An isoleucine on one of the target's helices offered the binder a branched, hydrophobic side chain amid polar neighbors. The target was a J domain-containing protein, possibly just one domain of it, and the binder was a nanobody. All structures and binding outcomes here were predicted by computer rather than measured.

Target sequence: MNDYFKDEISKYIFYLVELKGKLQLDFLGVNITHYSNKKVAERWYKEIVKLIHPDKCNHPKATEAMQALEKLYSGMK

Starting nanobody, numbered sequentially rather than by an antibody scheme: QVQLVESGGGSVQAGGSLRLSCAASGYTSSIFSMAWFRQAPGKGDERVAVIISSTGEINYADSVKGRFTISQDNAKNTVYLQMNSLKPEDTALYYCASQGEGPRPPGTMNWGQGTQVTVSS

A model of the two together, with the target as the first chain:
Amino acid sequence: MNDYFKDEISKYIFYLVELKGKLQLDFLGVNITHYSNKKVAERWYKEIVKLIHPDKCNHPKATEAMQALEKLYSGMK
Amino acid sequence: QVQLVESGGGSVQAGGSLRLSCAASGYTSSIFSMAWFRQAPGKGDERVAVIISSTGEINYADSVKGRFTISQDNAKNTVYLQMNSLKPEDTALYYCASQGEGPRPPGTMNWGQGTQVTVSS
């Protein structure tokens, strides 16, 4: 997987936009702790936002990736 | 290898009850955490309930609070989901996940195959 991505931003956007279900969660590094510890979930969320937020990157799918990330994070609250 | 086997699914009328089981095997130590997820047609995966074995902490999705109860039998490495007052919107494939020390790296999720729950009006 990493050999096919030019950078971390492209990798995370692919995971958020093109993957679904259990595989998406695994590649994004989501585990049960994210659903029981709000500080862990928030740290995970903020680290990904730093990479993919449309204000920080010019990837054409950055907005779609942010929407997917927000949906995942809303289930962790 | 860690294996999770769900059971207890089936068909029931609205207002009915079912009890799901998730048996874990292949761990070399105690399970740290277990969770139930569900996937309904046309919807994404939803976390239903979580239990953290080390602390006893439990949480539920808002949609099931007061109707579903998660519990654990540590001696059997088994987690249960008691589902009461079932509604048609609870219809889904229910599957469990675990996180613990097994042959996989710590913190890696293990997924079951799932058991179908169908609630008719």

That isoleucine, target I32, initially lay against binder S33, A35, V50, Q99 and M109. The nanobody's framework also reached target K22, L25, Y35 and G75. Each round mutated the reference, meaning the best design up to that point.

## Round 1: S33G

Binder S33, in CDR1, rested against target I32. For S33G, the predicted binding verdict was favorable, and the variant became the reference. Glycine only grazed I32, but binder F32 now packed against it, while binder V50 lost contact. Removing the serine side chain may have let the loop bring a better hydrophobic partner to the isoleucine.

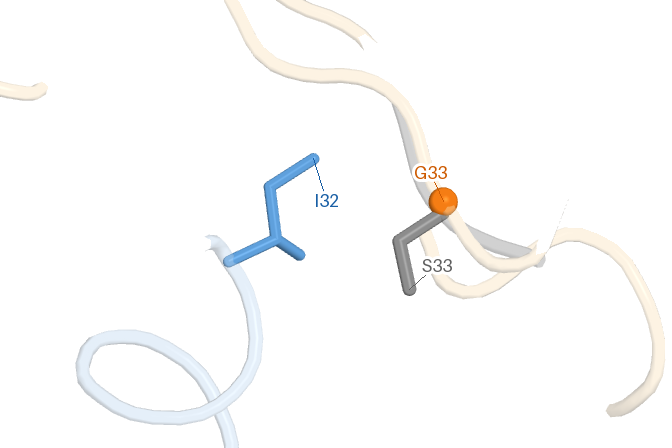
S33G beside target I32, with the old side chain gray, the new one orange and target residues blue. These views use one predicted model apiece and draw its polar contacts as dashes; the discussion ignores those that don't recur across predictions.

## Round 2: S29G

Binder S29, also in CDR1, had no lasting contact with the target. Following S29G, the target was predicted to be bound about as well as by the reference, which stayed in place. Glycine made no stable contact either, so the interface probably had little to gain or lose.

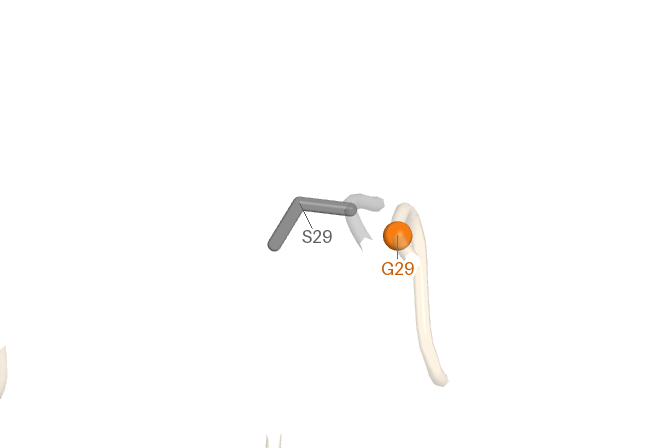
S29G, with no target residue near enough to draw.

## Round 3: F32L and M34I

In CDR1, binder F32 lay against target I32, and M34 brushed it. As a result of F32L and M34I, predicted affinity decreased sharply, and both were discarded. Leucine failed to hold the contact, while the new isoleucine remained marginal. Binder I52 gained contact with target I32, but binder W111 lost its packing with target D26. Leucine may have lacked the ring's reach, although M34I could also have disturbed the loop.

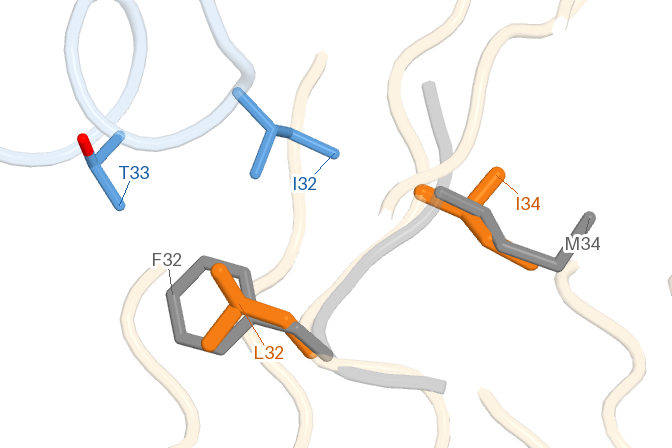
F32L and M34I with target I32 and T33.

## Round 4: S29G and G107V

S29G returned alongside G107V in CDR3, where the glycine had only skimmed target D26. With this pair, predicted binding appeared enhanced, and both entered the reference. The backbone of V107 formed a hydrogen bond to target N31, while G29 stayed uninvolved. Since S29G alone had been neutral, G107V was the likely cause, perhaps because valine restricted a flexible backbone to a useful shape.

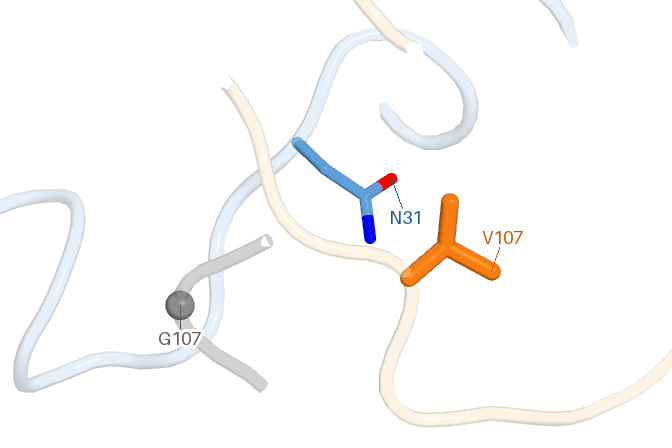
G107V near target N31, with the old binder laid onto the new pose.

## Round 5: M109L

Binder M109, in CDR3, nestled against target N31 and I32. Modelled engagement of the target by the M109L variant waned, so methionine was retained. Leucine touched the same residues, so the contacts did not explain the loss. Possibly methionine's flexible, unbranched chain fitted this surface more closely.

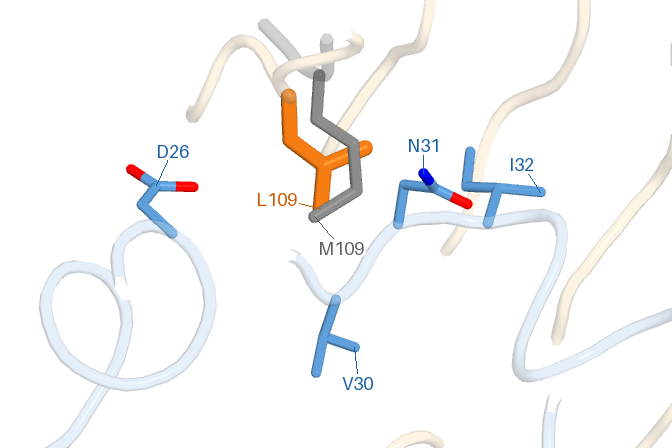
M109L with target D26, V30, N31 and I32.

## Round 6: I52Y, N59R and Q99A

In CDR2, binder I52 leaned on target S36, and N59 hydrogen-bonded to the backbone of target Y35. Binder Q99, in CDR3, packed against target N31 and I32 and hydrogen-bonded to T33 and the I32 backbone. For I52Y, N59R and Q99A together, the predicted verdict was strongly unfavorable, and none was kept. The binder could no longer be placed reliably. Alanine cannot reproduce glutamine's side-chain hydrogen bonding, and the bulkier CDR2 residues may have crowded the helix, but these effects could not be separated.

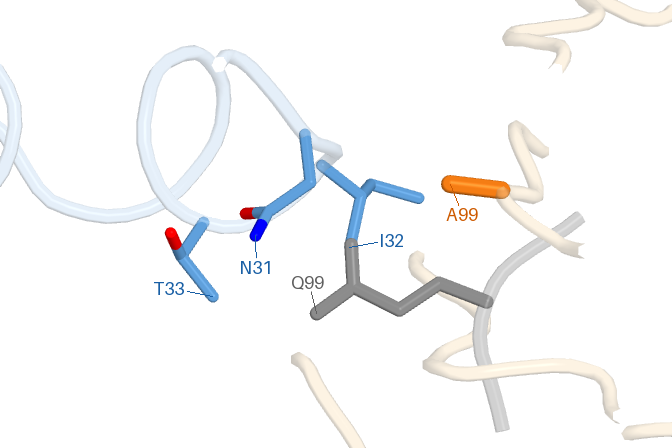
Q99A with target N31, I32 and T33.

## Round 7: G33S, M34Y and N59D

Binder G33 and M34 had only fringe contact with target I32, while N59 bonded to the target's Y35 backbone. Following G33S, M34Y and N59D, the target was predicted to be bound far worse than by the reference, which stood. No trustworthy arrangement of the complex emerged. Serine reversed the first round's mutation, tyrosine added bulk, and aspartate removed a hydrogen-bond donor. Any of these might have contributed.

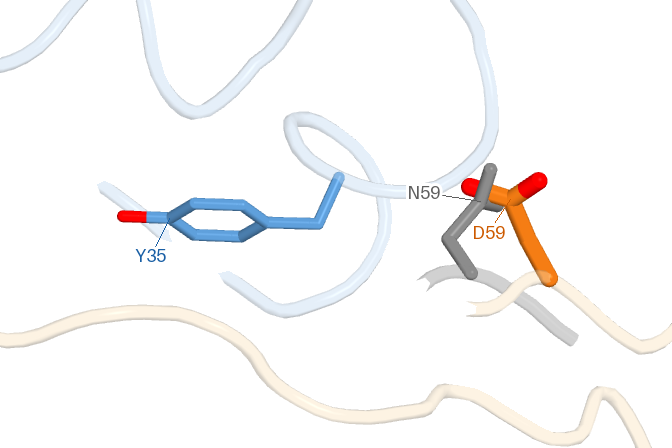
N59D beside target Y35.

## Round 8: Q99L and M109Y

Binder Q99 and M109 both covered target N31 and I32, with Q99 also hydrogen-bonding to T33 and the I32 backbone. As a result of Q99L and M109Y, computed affinity fell steeply, and the pair was dropped. The binder's position was too uncertain to assign contacts. Leucine lacks glutamine's polar amide, and tyrosine's rigid ring may not have fitted methionine's space.

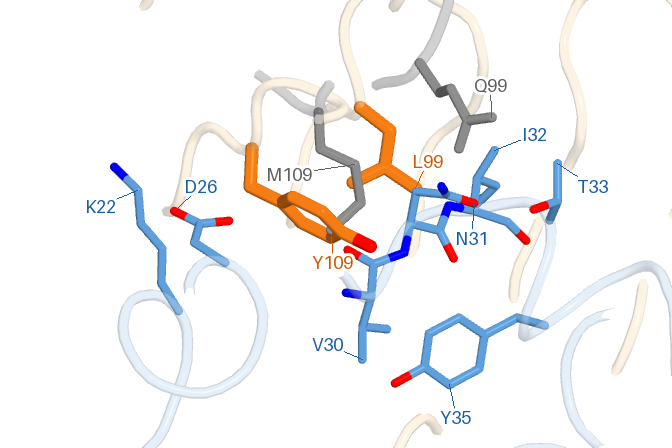
M109Y and Q99L with target K22, D26, V30, N31, I32, T33 and Y35.

## Round 9: I52L, N59L and S98T

Binder I52 met target S36, N59 bonded to the target's Y35 backbone, and S98, in CDR3, lightly touched target I32. In the presence of I52L, N59L and S98T, predicted binding appeared greatly diminished, so the reference remained.

L52 and T98 preserved their predecessors' contacts, but L59 lost the hydrogen bond and merely brushed target Y35 and S36. Binder V107 traded its hydrogen bond to target N31 for packing, while binder D45 gained contacts with target G21 and L25. The lost hydrogen bonds may have outweighed those gains, though no mutation was isolated.

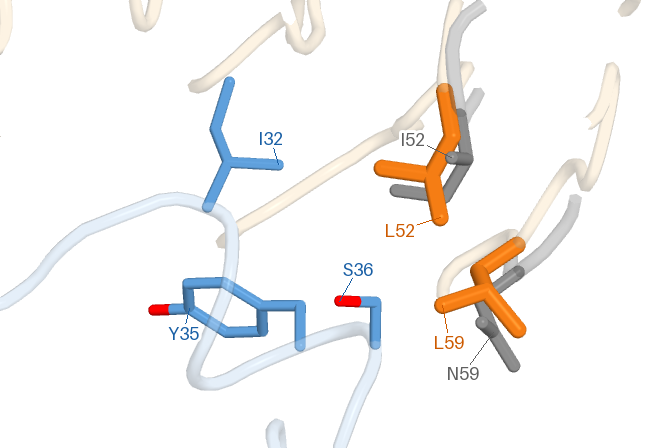
I52L and N59L with target I32, Y35 and S36.

## Round 10: G100R, G102S and T108R

Binder G100, G102 and T108, all in CDR3, made no persistent target contacts. With G100R, G102S and T108R, modelled engagement intensified, and all three joined the reference. Of these, only R108 settled on the target, against D26. Binder D45 also gained a hydrogen bond to the target's K22 backbone. Arginine's reach and positive charge plausibly suited the acidic D26, but the other mutations could have helped by shaping the loop.

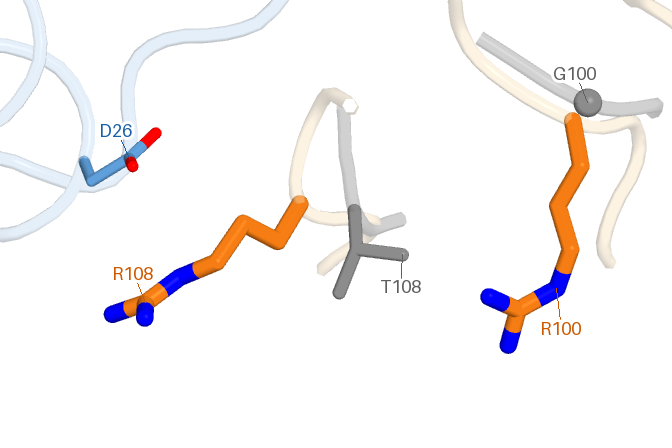
T108R and G100R near target D26.

## Round 11: F32Y and T55S

Binder F32 packed against target I32, whereas T55, in CDR2, had no regular partner. For F32Y with T55S, the predicted verdict was neutral, and neither was adopted. Tyrosine retained the packing and added a hydrogen bond to target S36, while S55 stayed off the interface. The preserved aromatic ring probably explained the tolerance.

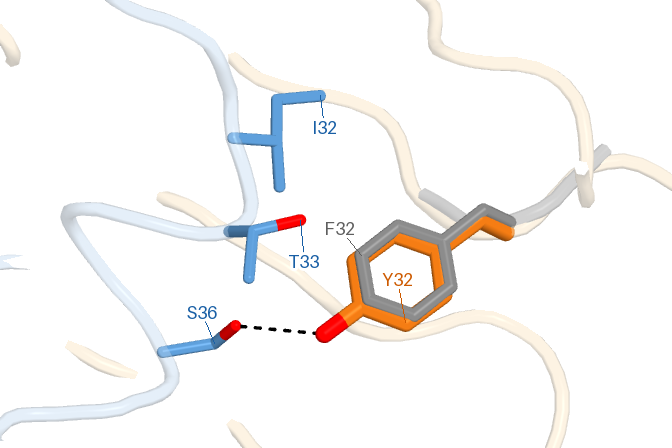
F32Y with target I32, T33 and S36.

## Round 12: F32Y, E57S and P105I

Binder F32 again started against target I32. E57, in CDR2, grazed target S36, and P105, in CDR3, held no contact. Following F32Y, E57S and P105I, the target was expected to be bound about as well as by the reference, which was kept. Y32 packed against target I32 and T33 and hydrogen-bonded to S36. Neither S57 nor I105 engaged the target, suggesting that these positions were peripheral.

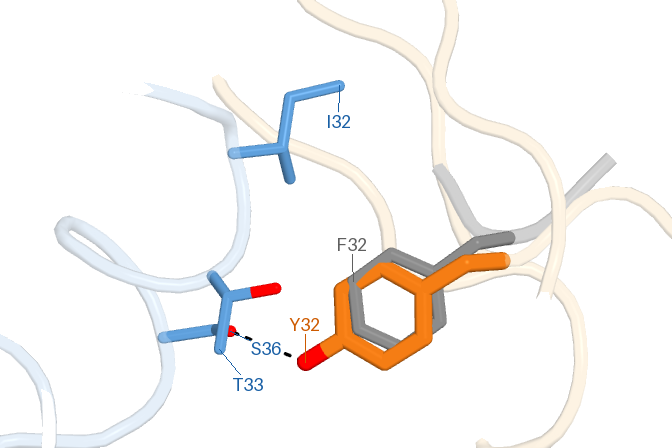
F32Y from this variant, beside target I32, T33 and S36.

## Round 13: R108Y

Binder R108 lay against target D26. As a result of R108Y, predicted affinity decreased, and arginine stayed. Tyrosine made only glancing contact with D26. This single mutation supported the idea that a long, positive side chain suited the aspartate better than a neutral ring.

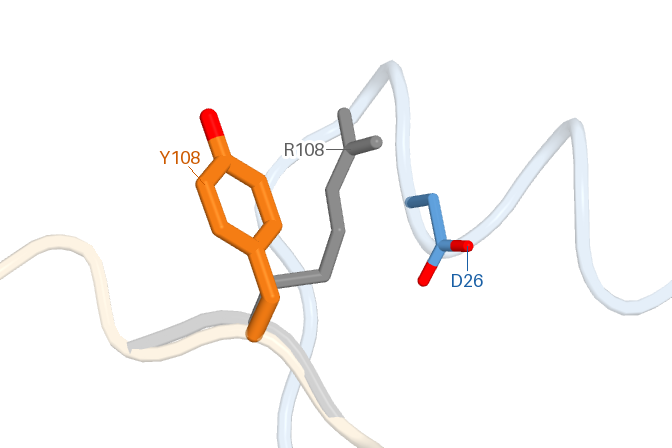
R108Y beside target D26.

## Round 14: F32Y

F32Y was next tested alone, replacing the binder phenylalanine that rested on target I32. In its presence, predicted binding appeared essentially unaffected, leaving the reference unchanged. Tyrosine again kept the packing and hydrogen-bonded to target S36. That bond may only have repaid the cost of pulling the polar groups away from water.

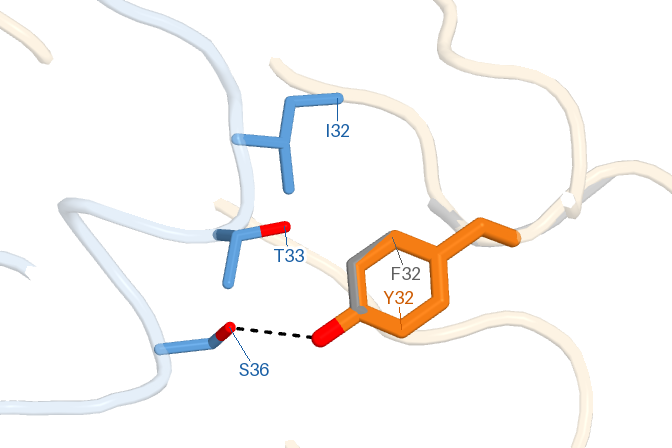
The single mutation F32Y with target I32, T33 and S36.

## Round 15: F32Y and R104D

F32Y, at the contact with target I32, was paired with R104D at a CDR3 position lacking a steady partner. Modelled engagement persisted about unchanged, and the variant was set aside. Y32 met target I32 and T33 and bonded to S36. D104 remained unengaged, which probably explained why even a charge reversal was tolerated.

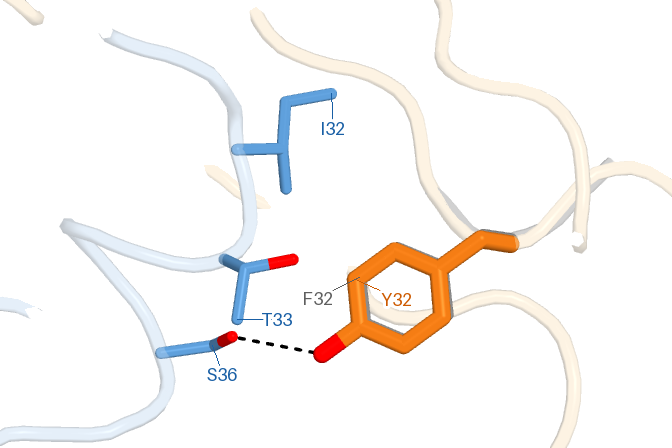
F32Y in the R104D variant, near target I32, T33 and S36.

## Round 16: F32Y and P106Y

Binder F32 touched target I32, while P106, in CDR3, had no sustained contact. For F32Y with P106Y, the predicted verdict was neutral, and the reference held. Y32 kept the packing and bonded to target S36, and binder D45 gained a hydrogen bond to the target's G21 backbone. Y106 found no partner, so its ring apparently added little.

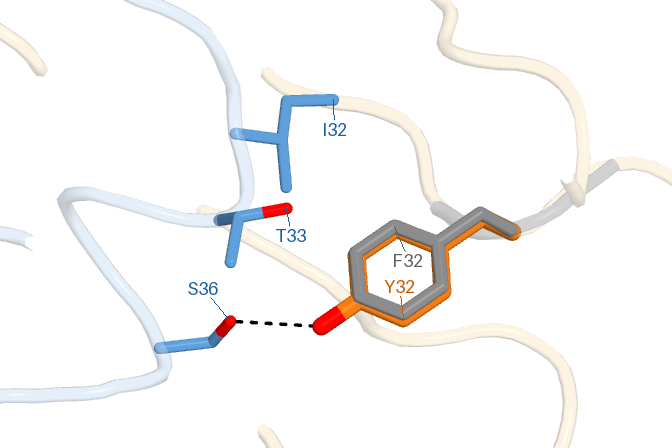
F32Y in the P106Y variant, near target I32, T33 and S36.

## What the target wanted

The best design came from round 10 and carried S29G, S33G, G100R, G102S, G107V and T108R. It was predicted to bind far better than the starting nanobody, with moderate confidence in its interface.

Final sequence: QVQLVESGGGSVQAGGSLRLSCAASGYTGSIFGMAWFRQAPGKGDERVAVIISSTGEINYADSVKGRFTISQDNAKNTVYLQMNSLKPEDTALYYCASQRESPRPPVRMNWGQGTQVTVSS

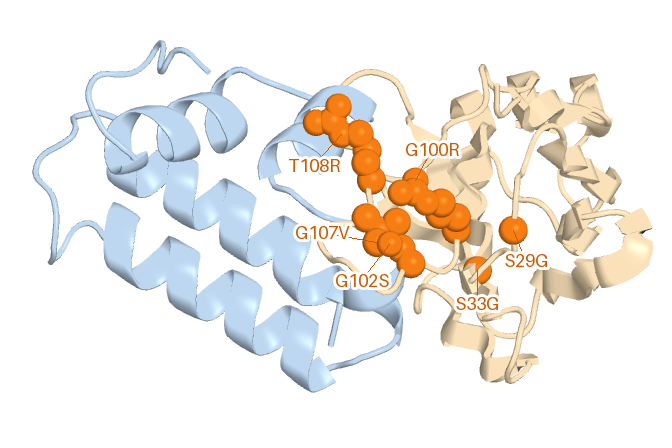
The final complex, with the target pale blue, the binder pale orange and side chains that differ from the start as orange spheres.

The predictions favored surrounding target I32 with an aromatic ring at binder position 32, glycine beside it at 33, and flexible methionine at 109. Binder Q99 supplied hydrogen bonds there, though it was never tested alone. Valine at 107, with its backbone bonded to target N31, and arginine at 108, facing target D26, were also favored. Binder I52 met target S36, while the unmutated framework residues F37, D45, R47, Y95, W111 and G112 covered target G21, K22, L25, D26, Y35 and G75.

The predictions argued against leucine at binder position 109, tyrosine at 108, and the F32L and M34I pair. Every combination replacing Q99 or N59 fared far worse, so both were best left alone, even though N59 was not among the final design's main contacts. Changes at peripheral positions 55, 57 and 104 to 106 brought no predicted gain, and neither did the extra hydrogen bond from Y32.